Fitting a nanobody to a DUF4440 domain-containing protein

A surface that mixes leucines with charged side chains poses an awkward problem: a binder must cover the greasy parts without stranding a charge away from water. This largely helical site, on a DUF4440 domain-containing protein from Burkholderiaceae, is such a surface.

The target sequence: MTTGPDFFDLAHKLEDTRWQLLLNADANALTDLLSDDLQFVHSSGLKDDKTNYLDAVRAGTVIYRSANSRIETVVPLGDESFVASGALKMEATVRGTERSLHSLFMVVWRREQETWRLVAHQTTLLPA

The starting nanobody: QVQLQESGGGLVQAGGSLRLSCAASGRSLSVFNMGWFRQAPGTEREFVAAIRPILGTTYYADSVKGRFTISIDKAKNTVYLQMNSLKPEDTAVYYCAAEDLLSPSGGYDYWGQGTQVTVSS

A model of the two together, with the target as the first chain:
Amino acid sequence: MTTGPDFFDLAHKLEDTRWQLLLNADANALTDLLSDDLQFVHSSGLKDDKTNYLDAVRAGTVIYRSANSRIETVVPLGDESFVASGALKMEATVRGTERSLHSLFMVVWRREQETWRLVAHQTTLLPA
Amino acid sequence: QVQLQESGGGLVQAGGSLRLSCAASGRSLSVFNMGWFRQAPGTEREFVAAIRPILGTTYYADSVKGRFTISIDKAKNTVYLQMNSLKPEDTAVYYCAAEDLLSPSGGYDYWGQGTQVTVSS
């Protein structure tokens, strides 16, 4: 079987980069990684676009302190996009309140010209 | 998409020190893995040191371990190679290179023009 890129390896590399940027609150580099079409849905139900999400990171409204993300499934959508899903355990401070969250996640990545960018993100909280 | 410019090379006596700089423009170094490579006449380009800026993790070729230190200044978007206890075999053109983490290709995608380091006996 001849296939396109190894999407599981690609998803792992891109998600690792995204989490490391988030854990370092590197909003300038995140600007490069996020699509202008970003739809970011938080576990709380809050929906951010790219501007609002970056503003929250810059302002410290959301601070990620740790994350353990495990990609379980990757579904290519042609050669230039994919959906990845899995489980996420995370420690964060959101508007000054500490949160310990265990969630399922789903993300969509798309290649925009030569650069892969995050287009969509959603999490669903798991019961404790 | 990123432009890399090395500086700091020159002539130095064995046992001396030099610091190389690699200034990046166009994009944040945080979305790259950064490396230093060197090439002496008649040889293949060889790995010297690398840093993952996000993690701060560094890697060194055995021949330079304990003598060279790679570091990054994120505010200046610049990578450094501090070279101590220099030996004549360190003589080479040193290149800065970047691997784009948002367009992974399995190798370093961007290269500087190089800066000459000459270590005299």

Every binding verdict here is computed from predicted structures, with nothing measured. Numbering runs sequentially along each chain, without an antibody scheme.

At the start, the binder's CDR1 loop lies against target Asp26, Ala29 and Asp32, while CDR2 meets target Asp16, Gln20 and Leu21. CDR3 reaches target Leu10, Asp32, Leu33 and the stretch from Glu114 to Trp116. Each round makes substitutions in the best binder so far, called the reference.

Q: What happens to binding with Arg52 to His and Ile54 to Gln?

A: It is predicted to fall sharply. In the reference, CDR2's Arg52 forms a salt bridge with target Asp16, and Ile54 rests against target Gln20 and Leu21. The variant has no reliable pose. A polar glutamine may suit that leucine poorly, though the two substitutions cannot be separated.

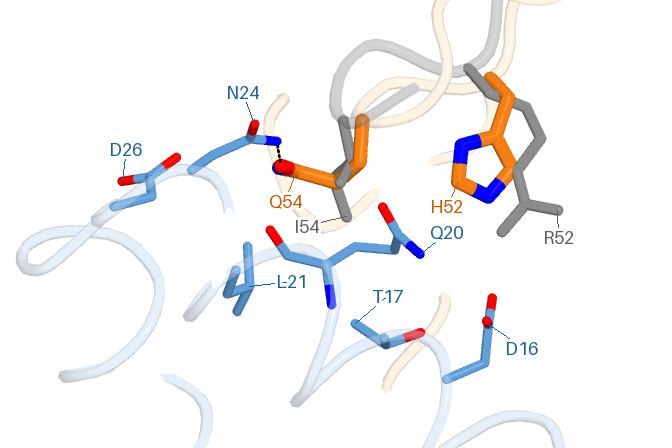
Ile54 to Gln and Arg52 to His near target Asp16, Gln20 and Leu21, with old side chains gray, new ones orange and target residues blue. Throughout, dashed lines are the polar contacts of just the one model drawn; the text follows the consensus of the predictions, so the two can differ.

Q: If we change Leu55 to Ile and Ser105 to Arg, do we lose affinity?

A: No, predicted affinity rises, and this becomes the reference. Ser105 in CDR3 has no steady partner, whereas the long, positive arginine reaches target Glu114. In CDR2, Ile55 only grazes target Gln20, which leucine meets more fully, so the new salt bridge seems the likelier source of the gain.

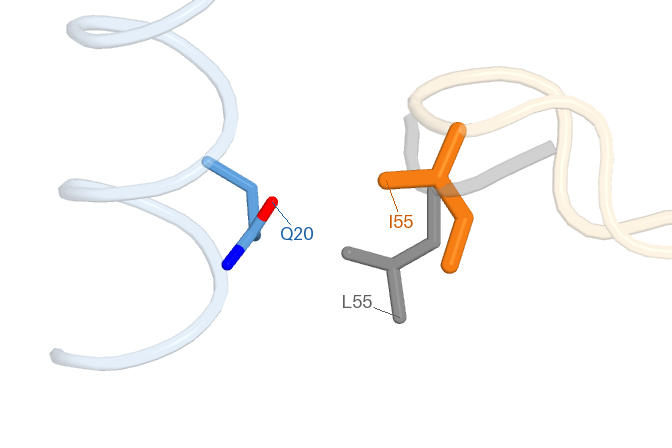
Leu55 to Ile beside target Gln20.

Q: How does binding shift, if at all, with Arg52 to Tyr, Ile55 to Leu, Leu101 to Asp and Leu102 to His?

A: It shifts far downward in the prediction. In the reference, CDR3's Leu101 lies against target Thr17, while Leu102 nestles among target Asp32, Leu33 and Thr115 and shares a backbone hydrogen bond with target Trp116. No trustworthy pose survives. Polar replacements plausibly spoil this packing, and Tyr52 lacks the charge to pair with target Asp16.

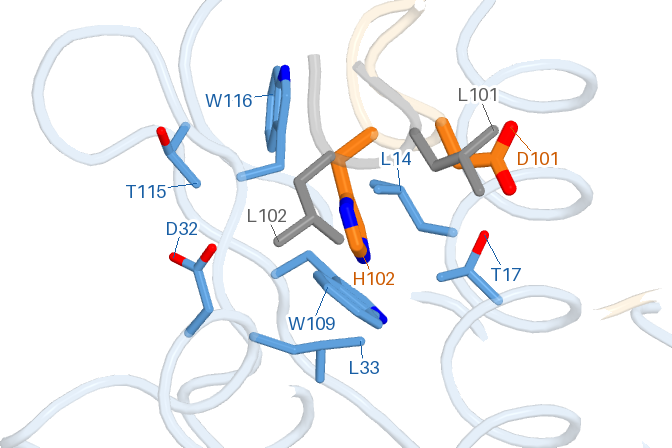
Leu102 to His and Leu101 to Asp, overlaid on the reference pose near target Thr17, Leu33 and Trp116.

Q: Would Arg27 to Leu and Leu102 to Gly tighten or loosen the grip on the target?

A: Loosen it greatly, by prediction, leaving the placement uncertain. Leucine cannot reproduce the salt bridge from CDR1's Arg27 to target Asp32. Glycine removes the side chain that meets target Leu33 and may make CDR3 floppier. Either loss could matter.

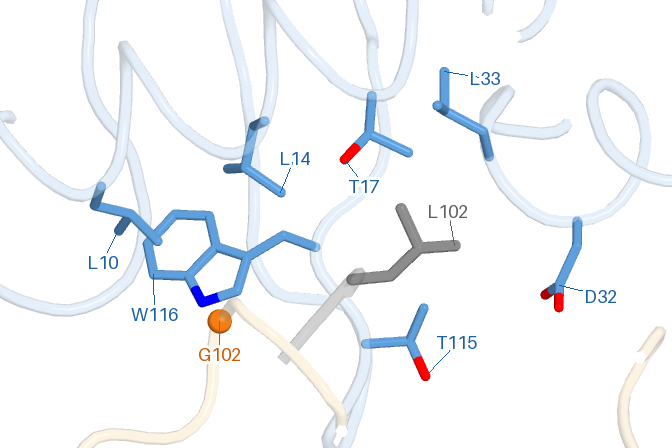
Leu102 to Gly, overlaid on the reference pose near target Asp32, Leu33 and Thr115.

Q: True or false: with Leu102 to Ile and Ser103 to Asp, the variant binds less tightly than the reference.

A: True, it is predicted to bind far less tightly, with no dependable pose. Isoleucine stays greasy but branches nearer the backbone, which might disturb the bond to target Trp116. Ser103 hydrogen bonds to the backbone of target Glu114, and aspartate would swap its hydroxyl for a negative charge beside that acidic residue.

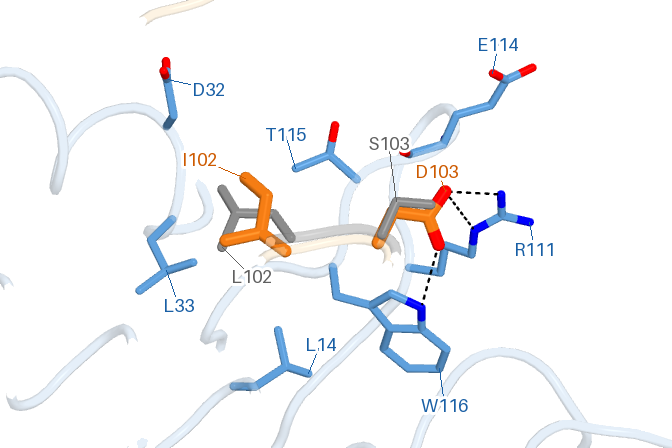
Leu102 to Ile and Ser103 to Asp near target Leu33, Glu114 and Trp116.

Q: Say what Ser28 to Met, Leu102 to Lys, Ser103 to Asn and Arg105 to Tyr do to the interaction.

A: They loosen the modelled interaction severely, and no clear pose emerges. Lysine would put a charge where Leu102 meets target Leu33, and tyrosine gives up the salt bridge to target Glu114. The larger residues at 28 and 103 may also fit poorly against target Ala29 and Glu114.

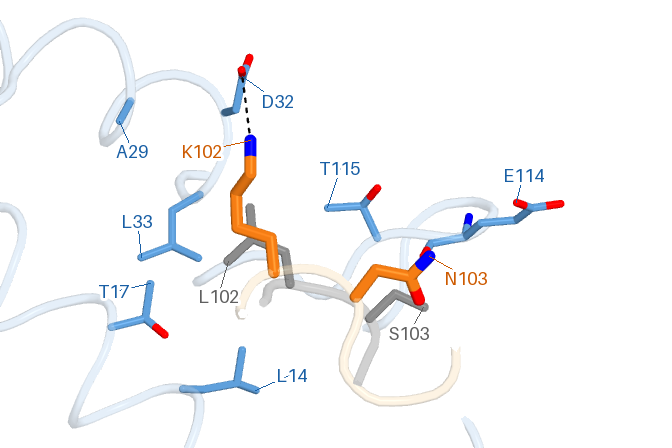
Leu102 to Lys and Ser103 to Asn near target Asp32, Leu33 and Glu114.

Q: What happens to binding with Val31 to Leu, Arg52 to Phe, Ile55 to Leu and Arg105 to Pro?

A: Predicted binding drops steeply. Val31 in CDR1 only brushes target Leu21, Ala29 and Asp32, and the variant's pose is too uncertain to show whether leucine fits. Removing both arginines forfeits the salt bridges to target Asp16 and Glu114, a plausible part of the cost.

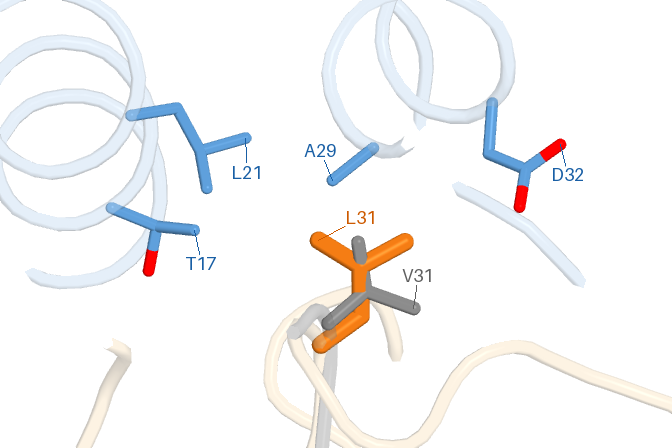
Val31 to Leu near target Leu21, Ala29 and Asp32.

Q: If we change Arg27 to Asn, Ser30 to Phe, Leu101 to Ser and Arg105 to Glu, do we lose affinity?

A: Yes, computed affinity falls a long way, and the binder finds no settled position. The old side chains engage target Asp32, Asp26, Thr17 and Glu114, respectively. Asparagine lacks the charge, phenylalanine the hydroxyl and serine the bulk for those roles, while glutamate may repel target Glu114.

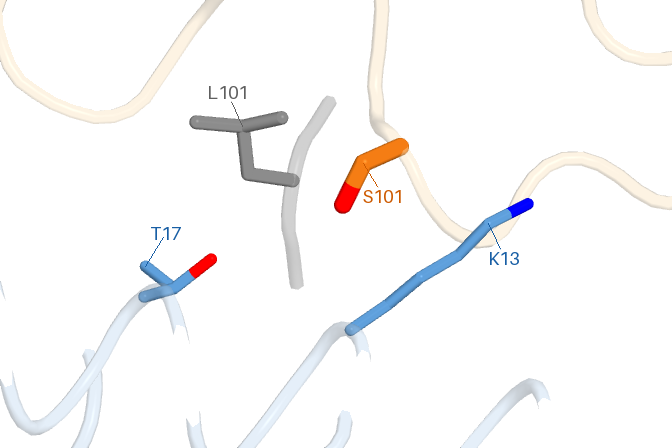
Leu101 to Ser, overlaid on the reference pose beside target Lys13 and Thr17.

Q: How does binding shift, if at all, with Ser28 to Leu, Leu101 to Tyr, Leu102 to Trp and Pro104 to Lys?

A: The predicted shift is strongly downward, without a credible pose. Larger side chains may crowd target Ala29, Thr17 and Leu33. Pro104 sits against target Leu10 and Lys13, so lysine there could also bring like charges together.

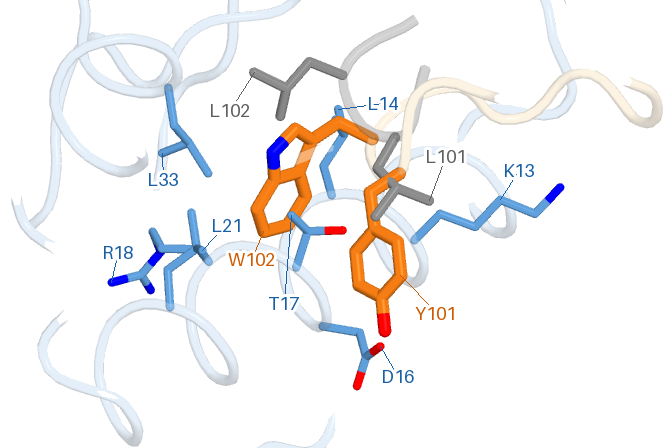
Leu102 to Trp and Leu101 to Tyr, overlaid on the reference pose near target Leu14, Thr17 and Leu33.

Q: Would Ser28 to Asp and Ile55 to Leu tighten or loosen the grip?

A: Loosen it drastically, the prediction says, with no reliable placement. The starting design accommodates Leu55 against target Gln20, so suspicion falls on Asp28. Serine there touches target Ala29, and an acid might be repelled by nearby target Asp26 and Asp32.

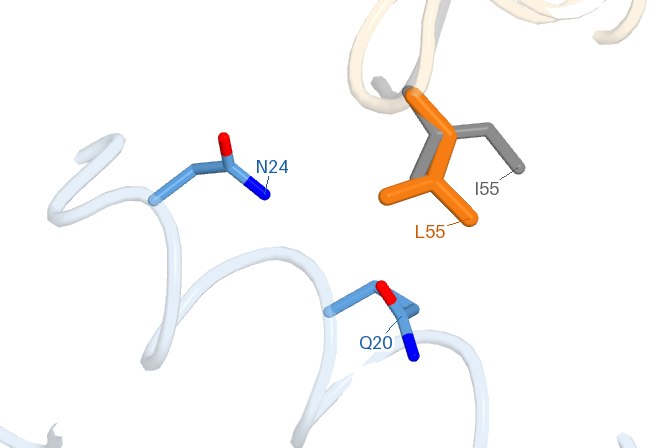
Ile55 to Leu, overlaid on the reference pose beside target Gln20 and Asn24.

Q: True or false: with Leu101 to Phe and Arg105 to Trp, the variant binds less tightly than the reference.

A: True, its expected binding is much weaker, and its pose is unresolved. A rigid ring may fit against target Thr17 less easily than Leu101 does, and tryptophan cannot replace arginine's charge at target Glu114.

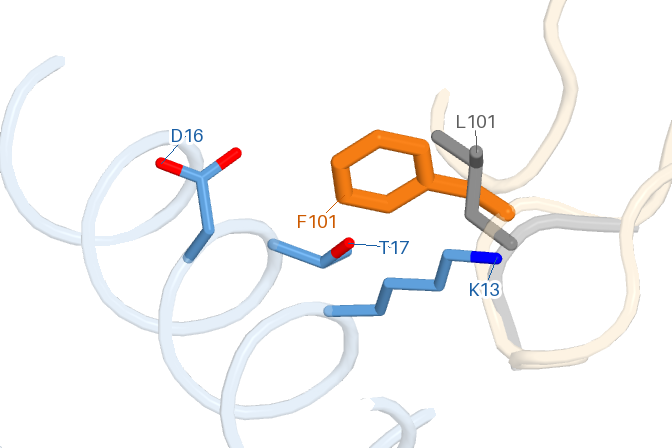
Leu101 to Phe, overlaid on the reference pose near target Lys13, Asp16 and Thr17.

Q: Say what Ile54 to Leu and Pro104 to Asp do to the interaction.

A: They tighten the predicted interaction, and both carry forward. Leu54 keeps the contacts with target Gln20 and Leu21. Where proline meets target Leu10 and Lys13, Asp104 lies against target Pro5, Leu10 and Trp116, hydrogen bonds to that tryptophan and forms a salt bridge with target Arg111. These additions probably drive the gain.

Elsewhere, binder Ser103 trades its bond to target Glu114 for a backbone hydrogen bond with target Lys13. Binder Arg52 loses its bridge to target Asp16, which therefore looks dispensable.

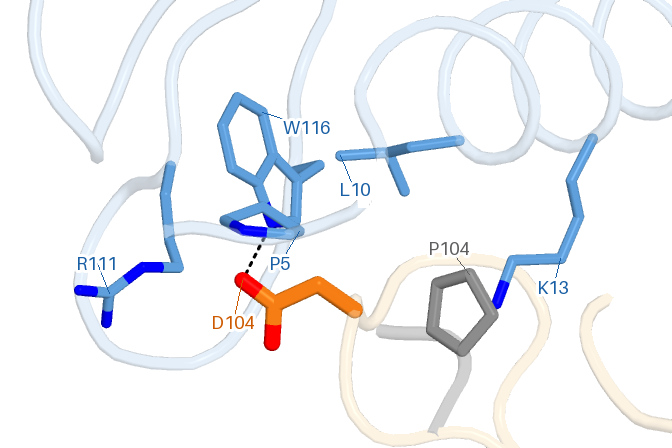
Pro104 to Asp among target Pro5, Leu10, Lys13, Arg111 and Trp116.

Q: What happens to binding with Val31 to Thr, Arg52 to Lys, Leu54 to Val and Gly106 to Ser?

A: It is predicted to go up, making this the reference. Thr31 settles against target Ala29, which valine only skims, and the smaller Val54 meets target Gln20 and Asn24, leaving Leu21. Binder positions 52 and 106 have no steady partner before or after.

Backbone hydrogen bonds appear from binder Ser28 to target Asp32, and from binder Asp100 and Arg105 to target Lys13. Meanwhile, binder Arg27 loses its bridge to target Asp32, and binder Asp104 its polar links to target Arg111 and Trp116. The loops may seat better overall, but no single substitution can claim the credit.

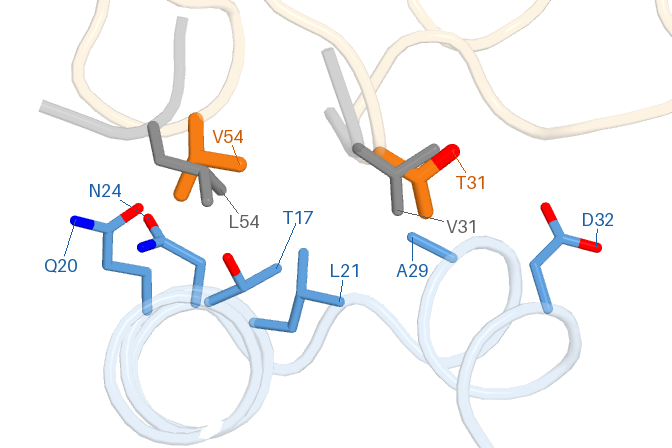
Leu54 to Val and Val31 to Thr near target Gln20, Leu21, Asn24 and Ala29.

Q: If we change Asp100 to Asn and Leu101 to Asn, do we lose affinity?

A: Yes, predicted affinity falls heavily. Asn100 exchanges the backbone bond to target Lys13 for hydrogen bonds with target Thr115 and the Glu114 backbone. Asn101 bonds to target Thr17, replacing light contact with target Lys13, Leu14 and Thr17. Binder Leu102 gains target Leu14 but loses Asp32, binder Asp104 regains its bond to target Trp116, and binder Arg105 loses its bond to target Lys13. Perhaps the new hydrogen bonds cannot repay the cost of shedding water and releasing that lysine.

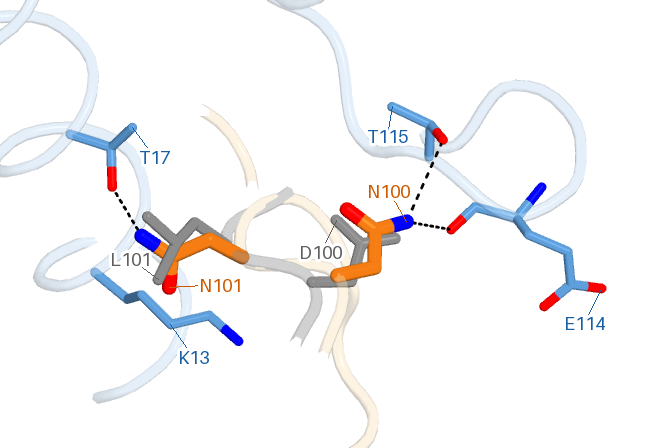
Asp100 to Asn and Leu101 to Asn near target Lys13, Thr17, Glu114 and Thr115.

Q: How does binding shift, if at all, with Ser30 to Asn, Leu101 to Met, Leu102 to Met and Arg105 to His?

A: Modelled binding shifts far downward. Yet Asn30 keeps the hydrogen bond to target Asp26, Met102 retains leucine's contacts, Met101 meets target Lys13 and Thr17 more fully, and binder Asp104 bonds to target Trp116. His105 keeps the backbone bond to target Lys13 but loses the salt bridge to Glu114. That loss and methionine's flexibility may contribute, though the contacts hardly explain so large a drop.

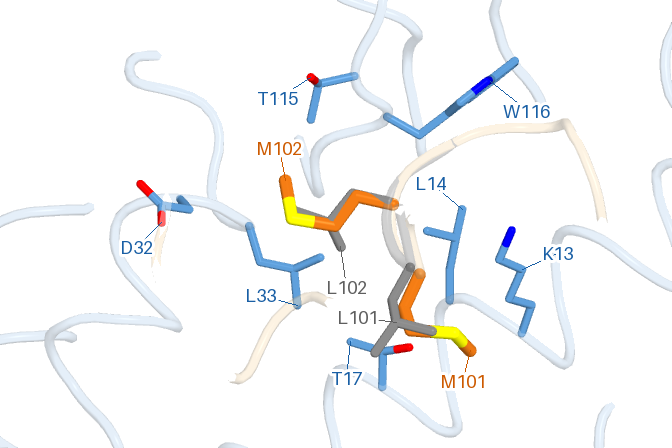
Leu102 to Met and Leu101 to Met near target Lys13, Thr17, Leu33 and Trp116.

Q: Would Ser28 to Thr, Val54 to Ile, Leu102 to Ala and Arg105 to Pro tighten or loosen the grip?

A: Loosen it greatly, as computed, leaving no convincing pose. The substitutions at 28 and 54 add a little bulk near target Ala29 and Gln20, but those in CDR3 look costlier. Alanine probably falls short of target Leu33, and proline constrains the loop while removing the charge that pairs with target Glu114.

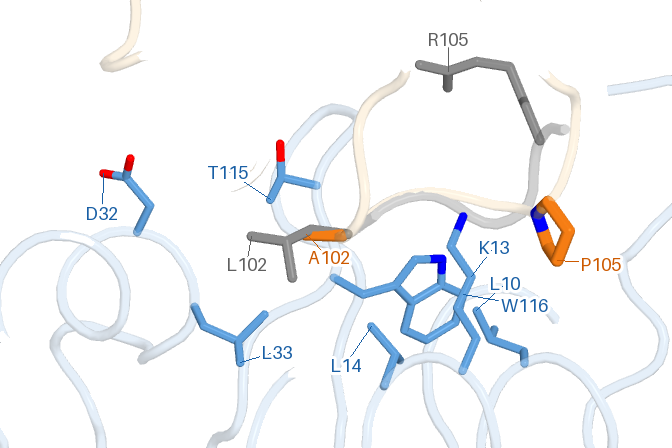
Leu102 to Ala and Arg105 to Pro near target Lys13, Leu33 and Trp116.

The best design comes from round thirteen and is predicted to bind far better than the start. Altogether it carries Val31 to Thr, Arg52 to Lys, Ile54 to Val, Leu55 to Ile, Pro104 to Asp, Ser105 to Arg and Gly106 to Ser.

Its sequence: QVQLQESGGGLVQAGGSLRLSCAASGRSLSTFNMGWFRQAPGTEREFVAAIKPVIGTTYYADSVKGRFTISIDKAKNTVYLQMNSLKPEDTAVYYCAAEDLLSDRSGYDYWGQGTQVTVSS

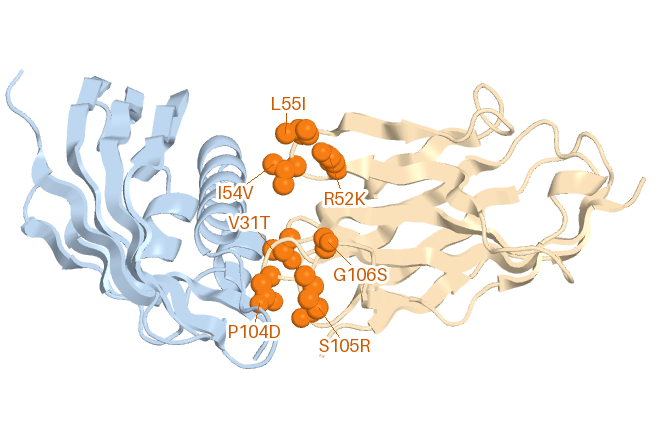
The final complex, with the target pale blue, the binder pale orange and side chains that differ from the start as orange spheres.

The predictions favor an interface built around CDR3, which the final model places confidently. Binder Leu102 sits among target Asp32, Leu33 and Thr115, with its backbone bonded to target Trp116. Arginine at 105 pairs with target Glu114, aspartate at 104 lies against target Pro5 and Leu10, and binder residues 100, 103 and 105 make backbone hydrogen bonds with target Lys13.

Around that core, they favor small hydroxyl-bearing residues in CDR1: Ser28 and Thr31 against target Ala29, and Ser30 bonded to target Asp26, which also pairs with the binder's framework Lys74. Binder position 54 suits an aliphatic side chain against target Gln20.

They disfavor replacing binder Leu101, Leu102 or Arg105, and placing acids at 28 or 103, although each warning comes from substitutions made in combination. Extra hydrogen bonds alone are no promise of better predicted binding. The favored designs keep the CDR3 leucines in place and surround them with polar groups that complement the target's charges.